Fitting a minibinder to an RTX toxin-like protein

How can a helical binder cover a surface where oily and polar groups lie side by side? This site, on a Ca2+-binding RTX toxin-like protein from Thermocatellispora tengchongensis, mixes hydrocarbon that favors burial with amides, hydroxyls and arginines that need water or polar partners.

Target: MSRARHALTALVLSAAALTTATALAAPAYAVGGATVSVQSGIMIVQGTAESDTIEINPVSGGVSVSAPASQRVTPSTGCFTVTPSKVTCTGVSSIQVNLFGGDDNGNNNTSLPTIMAGSLGGDTLSGGDGRDDLRGGRGNDVLDGSGGIDVIDGGLDIDTCTGESEVNCER

Starting binder: QYSRDEIDERSEKIYARTQKRLPGENAPPFAIGFAQFMMALILKDKKNAAIALNKIKKYLTDEDLEFLEKVIKQLQ

Backbone model:
């Protein structure tokens, strides 16, 4: 409603329209995708309330966190941008992931010990080869500890789990 | 007290509306501190949950802060 009226006003403002475009760009940049930081050797990844897809891979000198090109990954302490949807972090000895809401996919391809929580929504989580602690939360989750000694908690609703120590898993 | 589902649902709503309200330069430090807080809750780490909440309380309304403080108090 009010945006349609402002768009009409912007057509009347020639030189000032450039300042209007600048204002629109700032709010859009503030709403980011997943965020990643490293604190005391722990890489912390936090998703959004939207469906997130997060891939965590070993790279030379560190660990990368990437999302599809349609999503963003925002670095903070200990992490550096590679592309708008990919960061690389250094000094990582373990990983912690919370994907929040939405139907998420979290895939850890490292051998680092990982804690991964899907929280709300139907999530698909894979912990990789290290010792992993996978927690589905609410929703119908698919949890795959893969290699290593894993602790799997499907949580509420109907969950499919593969791992060595499983609770609240139906399949 | 609060169920795990209620904690998750309300915390997600707090996160989403706070991120939407914050200026761009404040969104990353809030997001990181909130992630630290939520992970501490998942791990039932009361001390680190309190530390993380203290980092982000300046971004929260009084009502949201009160809720998250109560969540910390119910940790065992």
């Amino acid at each position: 409603m009010s945006r349609a009226r402002h768009a009409l006003t912007a057509l009347v403002l020639s030189a000032a329209a450039l300042t209007t475009a600048t204002a629109l760009a700032a709010p859009a940049y503030a709403v980011g995708g997943a965020t990643v930081s490293v604190q005391s050797g722990i890489m912390i990844v936090q998703g959004t309330a939207e469906s997130d897809t997060i891939e965590i891979n070993p790279v030379s000198g560190g660990v990368s966190v990437s999302a599809p090109a349609s999503q963003r990954v925002t670095p903070s302490t200990g992490c550096f941008t590679v592309t708008p949807s990919k960061v690389t972090c250094t000094g990582v000895s373990s990983i912690q992931v919370n994907l929040f809401g939405g139907d998420d996919n979290g895939n850890n391809n490292t051998s680092l010990p990982t804690i991964m929580a899907g929280s709300l929504g139907g999530d698909t989580l894979s912990g990789g080869d290290g010792r992993d602690d996978l927690r589905g939360g609410r929703g119908n989750d698919v949890l795959d500890g893969s290699g290593g000694i894993d602790v799997i908690d499907g949580g509420l609703d109907i969950d499919t789990c593969t791992g060595e120590s499983e609770v609240n898993c139906e399949r | 007290q609060y169920s795990r589902d209620e904690i998750d649902e309300r915390s997600e709503k707090i996160y989403a509306r706070t991120q939407k309200r914050l200026p761009g330069e404040n969104a990353p430090p809030f997001a990181i501190g909130f992630a630290q807080f939520m992970m501490a809750l998942i791990l039932k780490d009361k001390k680190n949950a309190a530390i993380a909440l203290n980092k982000i309380k300046k971004y929260l309304t009084d009502e949201d802060l009160e809720f998250l403080e109560k969540v910390i108090k119910q940790l065992q």

The binder's first helix lies mainly along target loops bearing Phe100, Leu120 and Arg138. Its second crosses strands bearing Ile44, Gln46 and Ile115. All structures and binding outcomes here are computed, and none has been measured. Every change is to the binder, and the starting design is the first lead.

1. Does the binder attach better after Glu12Ile, Phe34Trp and Met39Glu? Result: No, it is predicted to attach less well. The model finds no reliable placement for it. In the lead, Glu12 hydrogen-bonds to the target's Gly101 backbone, Phe34 meets Phe100, and Met39 lies against Gln96 and Ile115. A charge beside oily Ile115 may be costly, but the changes cannot be judged separately.

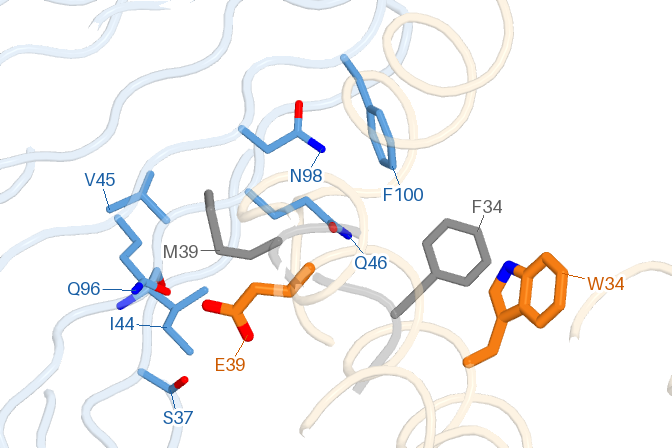
Phe34Trp and Met39Glu are overlaid on the earlier pose near Phe100 and Gln96, with old side chains gray, new ones orange and target residues blue. Each close-up shows one of several predicted models, with close polar atoms joined by dashes; the text goes by what most predictions agree on, which may be fewer bonds.

2. True or false: a design with Glu9Gln, Glu12Thr and Met38Tyr would outperform the current lead. Result: True, it is predicted to bind better and becomes the lead. Gln9 settles against target Leu120, which Glu9 only grazes. Thr12 trades the Gly101 bond for contact with Ala49 while staying beside Leu120. In helix 2, Tyr38 keeps methionine's contact with Phe100, reaches Asn98 and hydrogen-bonds to Ser119. Less charge around a leucine and an added polar link could both help.

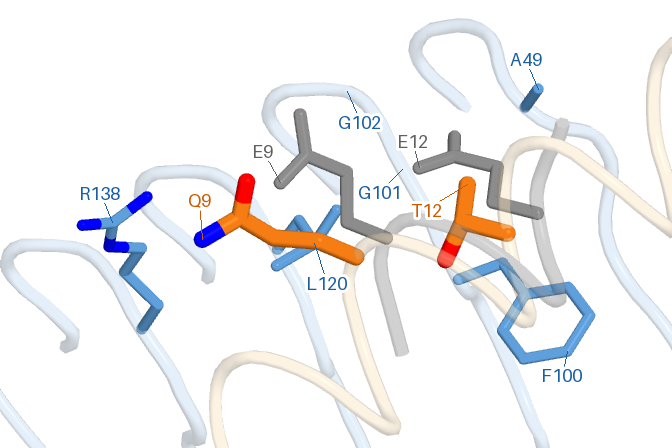
Glu12Thr and Glu9Gln are shown near target Ala49, Gly101 and Leu120.

3. With Ser11Ala, Ile32Val and Ile42Gln, would the binder hold on more firmly? Result: No, far less firmly, by prediction. Ile32 spans the target's Thr35, Ser37, Gln39 and Ile44, whereas the shorter valine keeps only Ser37. Position 11 skims Phe100 either way, and Gln42 adds a hydrogen bond to Arg135. Lost coverage of the strands is a plausible cause.

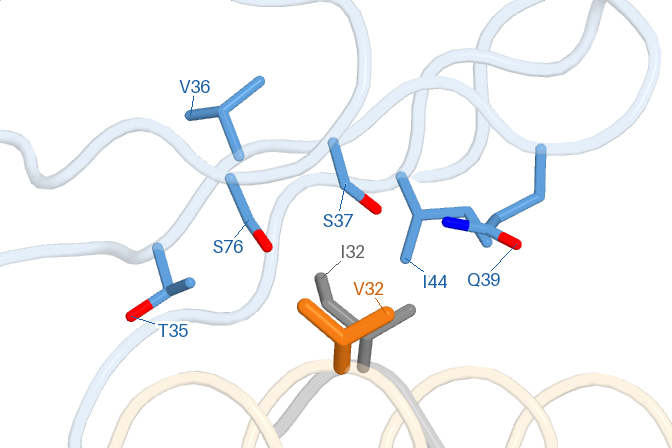
Ile32Val is shown among target Thr35, Ser37, Gln39 and Ile44.

4. Do Asp8Glu, Tyr15Gly and Ile32Thr improve attachment? Result: No, the computed attachment is weaker. Glu8 leaves target Leu120, and glycine removes the ring lying against Gln46 and Phe100. Thr32 hydrogen-bonds to Ser37 but loses Thr35 and Ile44, while binder Tyr38 loses Phe100 and Ser119. New polar bonds apparently fail to repay the lost packing.

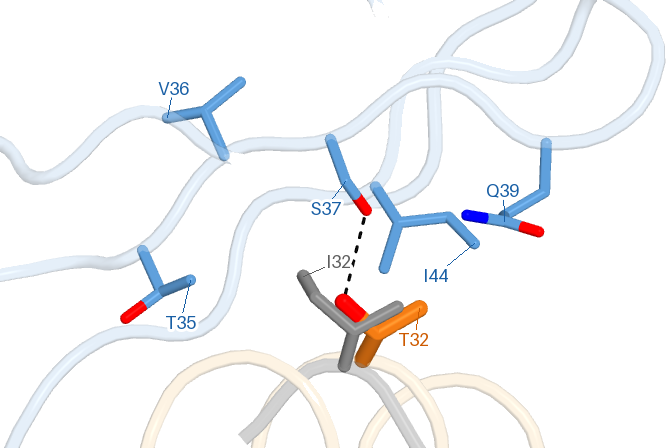
Ile32Thr is shown beside target Ser37, Gln39 and Ile44.

5. True or false: Tyr15Phe would beat the current lead. Result: True, it is predicted to bind better and is carried forward. Both rings in this helix 1 position rest against target Gln46 and Phe100, so the contacts do not explain the gain. Only the hydroxyl is gone, and it may be costly to shield from water here.

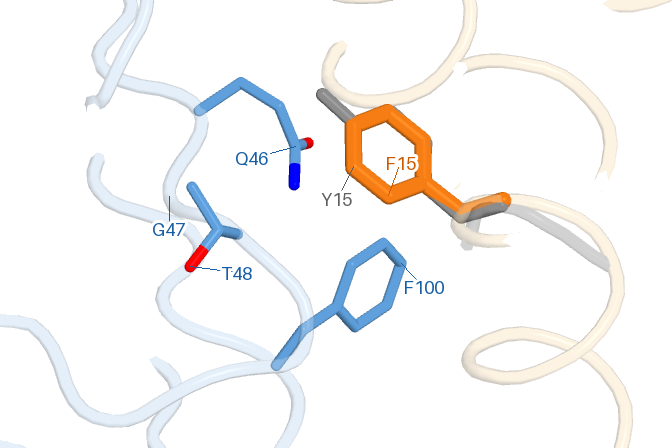
Tyr15Phe is shown with target Gln46, Thr48 and Phe100.

6. Would Pro28Val, Ala35Ser and Leu68Met give a firmer hold? Result: Yes, the modelled hold is firmer, and this design takes the lead. Val28 sits against target Thr35, which proline only brushes. Ser35 stays small and adds a hydrogen bond to Gln46, although binder Ile42 loses its backbone bond to Arg135. Position 68, in helix 4, has no lasting target contact either way. The helix 2 changes are the likelier contributors.

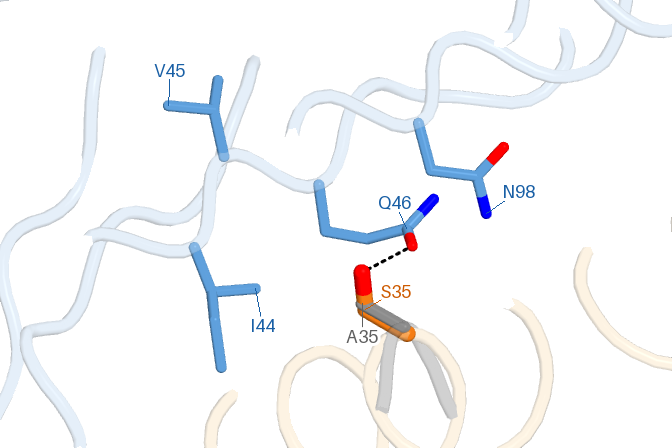
Ala35Ser is shown beside target Ile44, Gln46 and Asn98.

7. Does the binder attach better after Gln36His and Tyr38Val? Result: No, it is expected to attach far less well, with no dependable bound structure. In the lead, Gln36 lies against target Ile44, and Tyr38 reaches Asn98, Phe100 and Ser119. Valine lacks tyrosine's length and hydroxyl, while histidine is stiffer than glutamine. Either could be responsible.

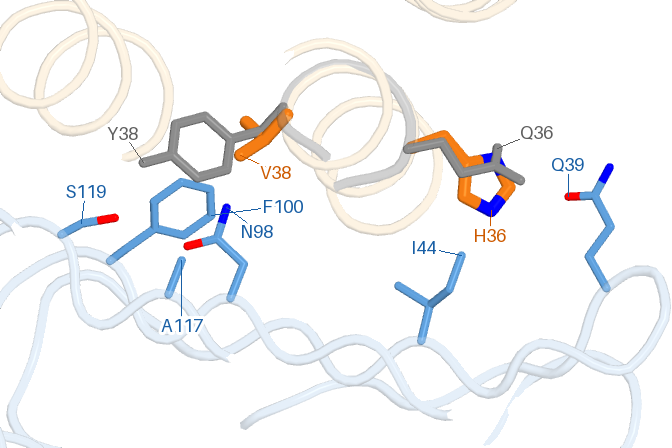
Tyr38Val and Gln36His are shown near target Ile44, Phe100 and Ser119.

8. True or false: Arg4Gln, Ala16Phe and Ser35Thr together would surpass the current lead. Result: False, the predicted binding is far worse. Gln4 removes a positive charge near target Arg135, and Phe16 gains Thr48, Ala49 and Phe100. But Thr35 of the binder meets Ile44 in place of Gln46, and binder residues 8, 9 and 28 lose contacts. Added bulk may unseat the helices.

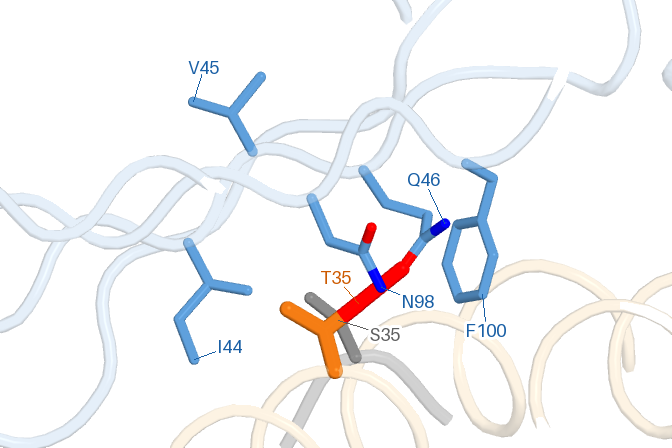
Ser35Thr is shown near target Ile44 and Gln46.

9. With Phe34Ile and Phe37Tyr, would the grip be firmer? Result: Yes, it is predicted to be firmer, and both changes join the lead. Ile34 meets target Phe100 as phenylalanine does, and position 37 makes no consistent target contact in either form. Binder Phe15 gains Ala49, so the helices may settle differently, though the contacts give no clear explanation.

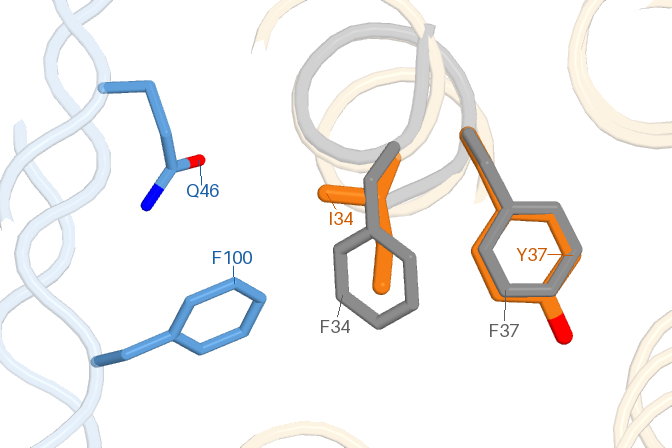
Phe34Ile and Phe37Tyr are shown with target Gln46 and Phe100.

10. Do Phe15Tyr, Val28Thr and Tyr38Ile make the binder attach better? Result: No, far less well in the model. Phe15 touches target Gln46, Thr48, Ala49 and Phe100, but tyrosine keeps only Phe100. Thr28 leaves Thr35, and Ile38 retains Asn98 and Phe100 without the Ser119 bond. The outcome agrees with design 5, though all three changes cost contacts.

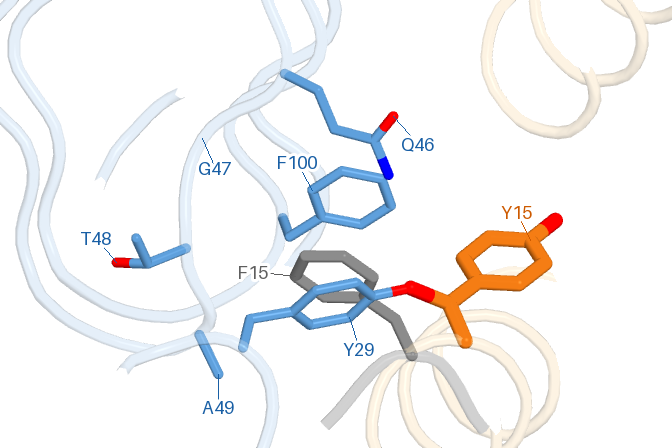
Phe15Tyr is shown among target Gln46, Thr48, Ala49 and Phe100.

11. True or false: Gln9Gly with Val28Ala would outdo the current lead. Result: False, it is predicted to fall far behind. Both side chains shrink, leaving only glancing contact with target Leu120 and Thr35 respectively. Glycine may also loosen helix 1, because its flexible backbone makes helix formation costly.

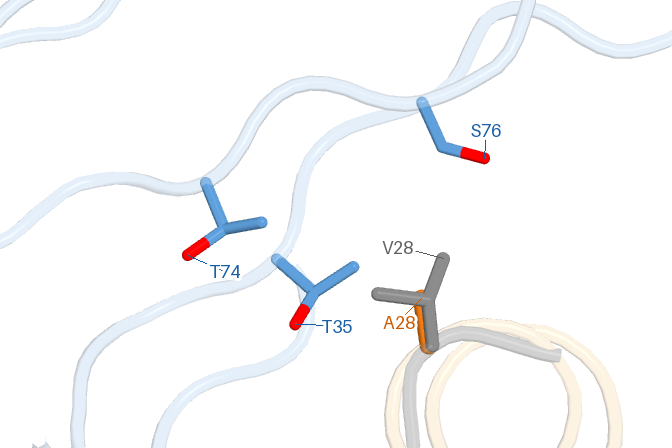
Val28Ala is shown near target Thr35, Thr74 and Ser76.

12. Would Thr12Leu, Ile34Val and Leu43Phe hold the target more firmly? Result: No, the expected hold is far weaker, and no trustworthy complex emerges. In the lead, Thr12 fits against target Phe100 and Leu120, Ile34 against Phe100, and Leu43 against Ile115. The replacements are all hydrophobic, which suggests that shape matters as well as oiliness.

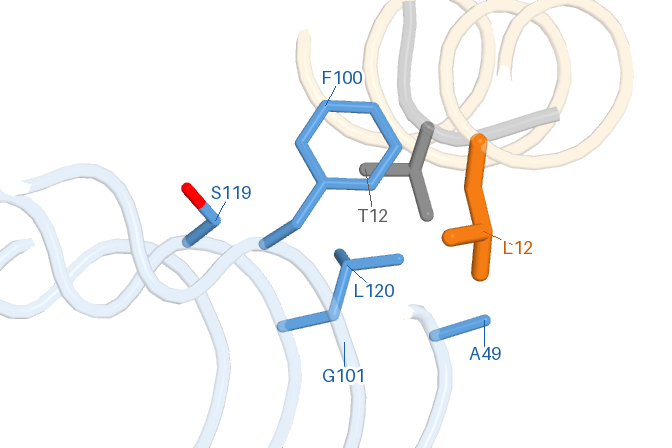
Thr12Leu is shown near target Phe100, Ser119 and Leu120.

13. Does the binder attach better after Gln9Tyr? Result: No, it is predicted to attach about as before, and the lead keeps glutamine. Tyrosine preserves the contact with target Leu120 and extends to Arg138. This helix 1 position seems to have room for a ring without profiting from it.

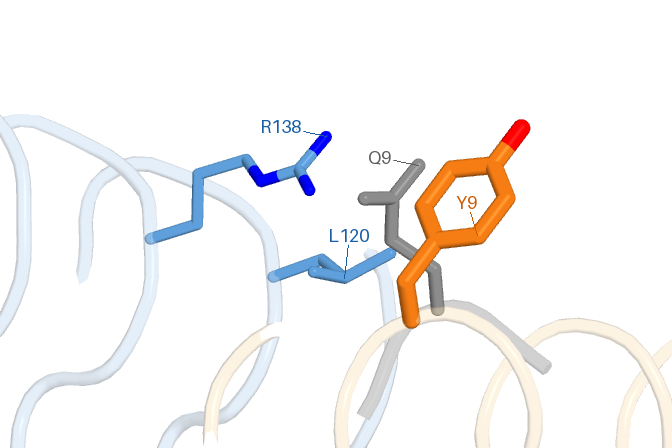
Gln9Tyr is shown beside target Leu120 and Arg138.

14. True or false: Gln36Asn would outperform the current lead. Result: False, its computed binding is far poorer, with no convincing placement on the target. Asparagine keeps the amide but is one methylene shorter and less suited to a helix. Glutamine's flexible stem may be needed to lie against target Ile44, which would also fit the histidine outcome in design 7.

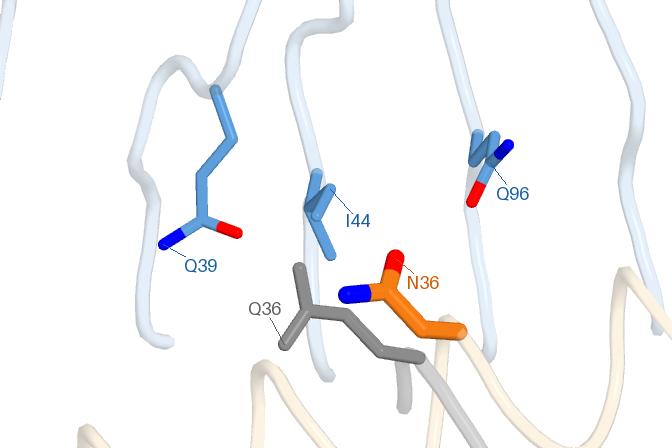
Gln36Asn is shown near target Gln39, Ile44 and Gln96.

15. With Phe15Ile, Val28Ile and Ile34Trp, would the binder hold more firmly? Result: No, far less firmly by prediction, and its position on the target is uncertain. Ile15 removes the ring lying across target Gln46, Thr48, Ala49 and Phe100, while Ile28 adds bulk by Thr35. Trp34 may crowd Phe100, as it may in design 1, but it is never tested alone.

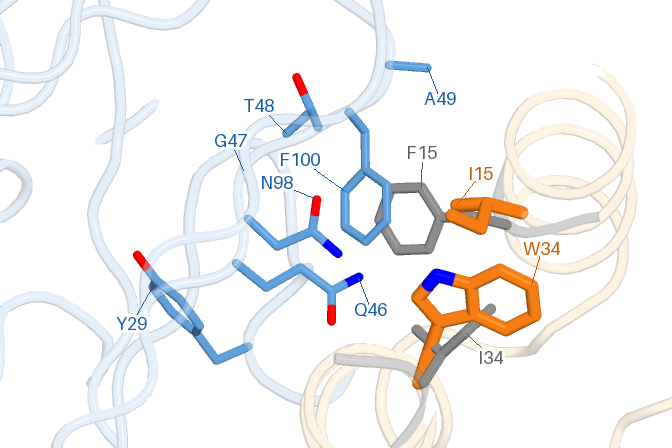
Phe15Ile and Ile34Trp are shown near target Gln46, Ala49 and Phe100.

The best overall is design 9, which accumulates the changes from designs 2, 5, 6 and 9. It is predicted to bind far better than the start, with a confidently modelled interface.

Final binder: QYSRDEIDQRSTKIFARTQKRLPGENAVPFAIGISQYYMALILKDKKNAAIALNKIKKYLTDEDLEFMEKVIKQLQ

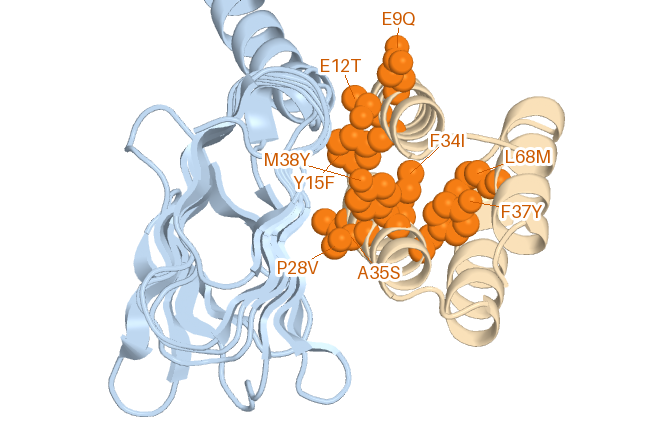
The final complex shows the target in pale blue and the binder in pale orange, with side chains that differ from the start as orange spheres.

What does this target want? The predictions favor close packing around its Phe100, supplied by the binder's Phe15, compact Thr12, medium-sized Ile34 and Tyr38, which also hydrogen-bonds to Ser119. Across the strands they favor valine at binder position 28, isoleucine at 32, a small serine at 35 to bond with Gln46, and glutamine at 36 against Ile44. Binder Met39 and Leu43 cover Ile115, Asp5 forms a salt bridge with Arg138, and either glutamine or tyrosine at 9 covers Leu120.

The predictions argue most directly against a hydroxyl on the ring at 15 and asparagine at 36, each tested alone. More tentatively, since these changes come in groups, they disfavor shrinking 9, 28, 32 or 38, large oily groups at 12, tryptophan at 34, threonine at 35 and a negative charge at 39.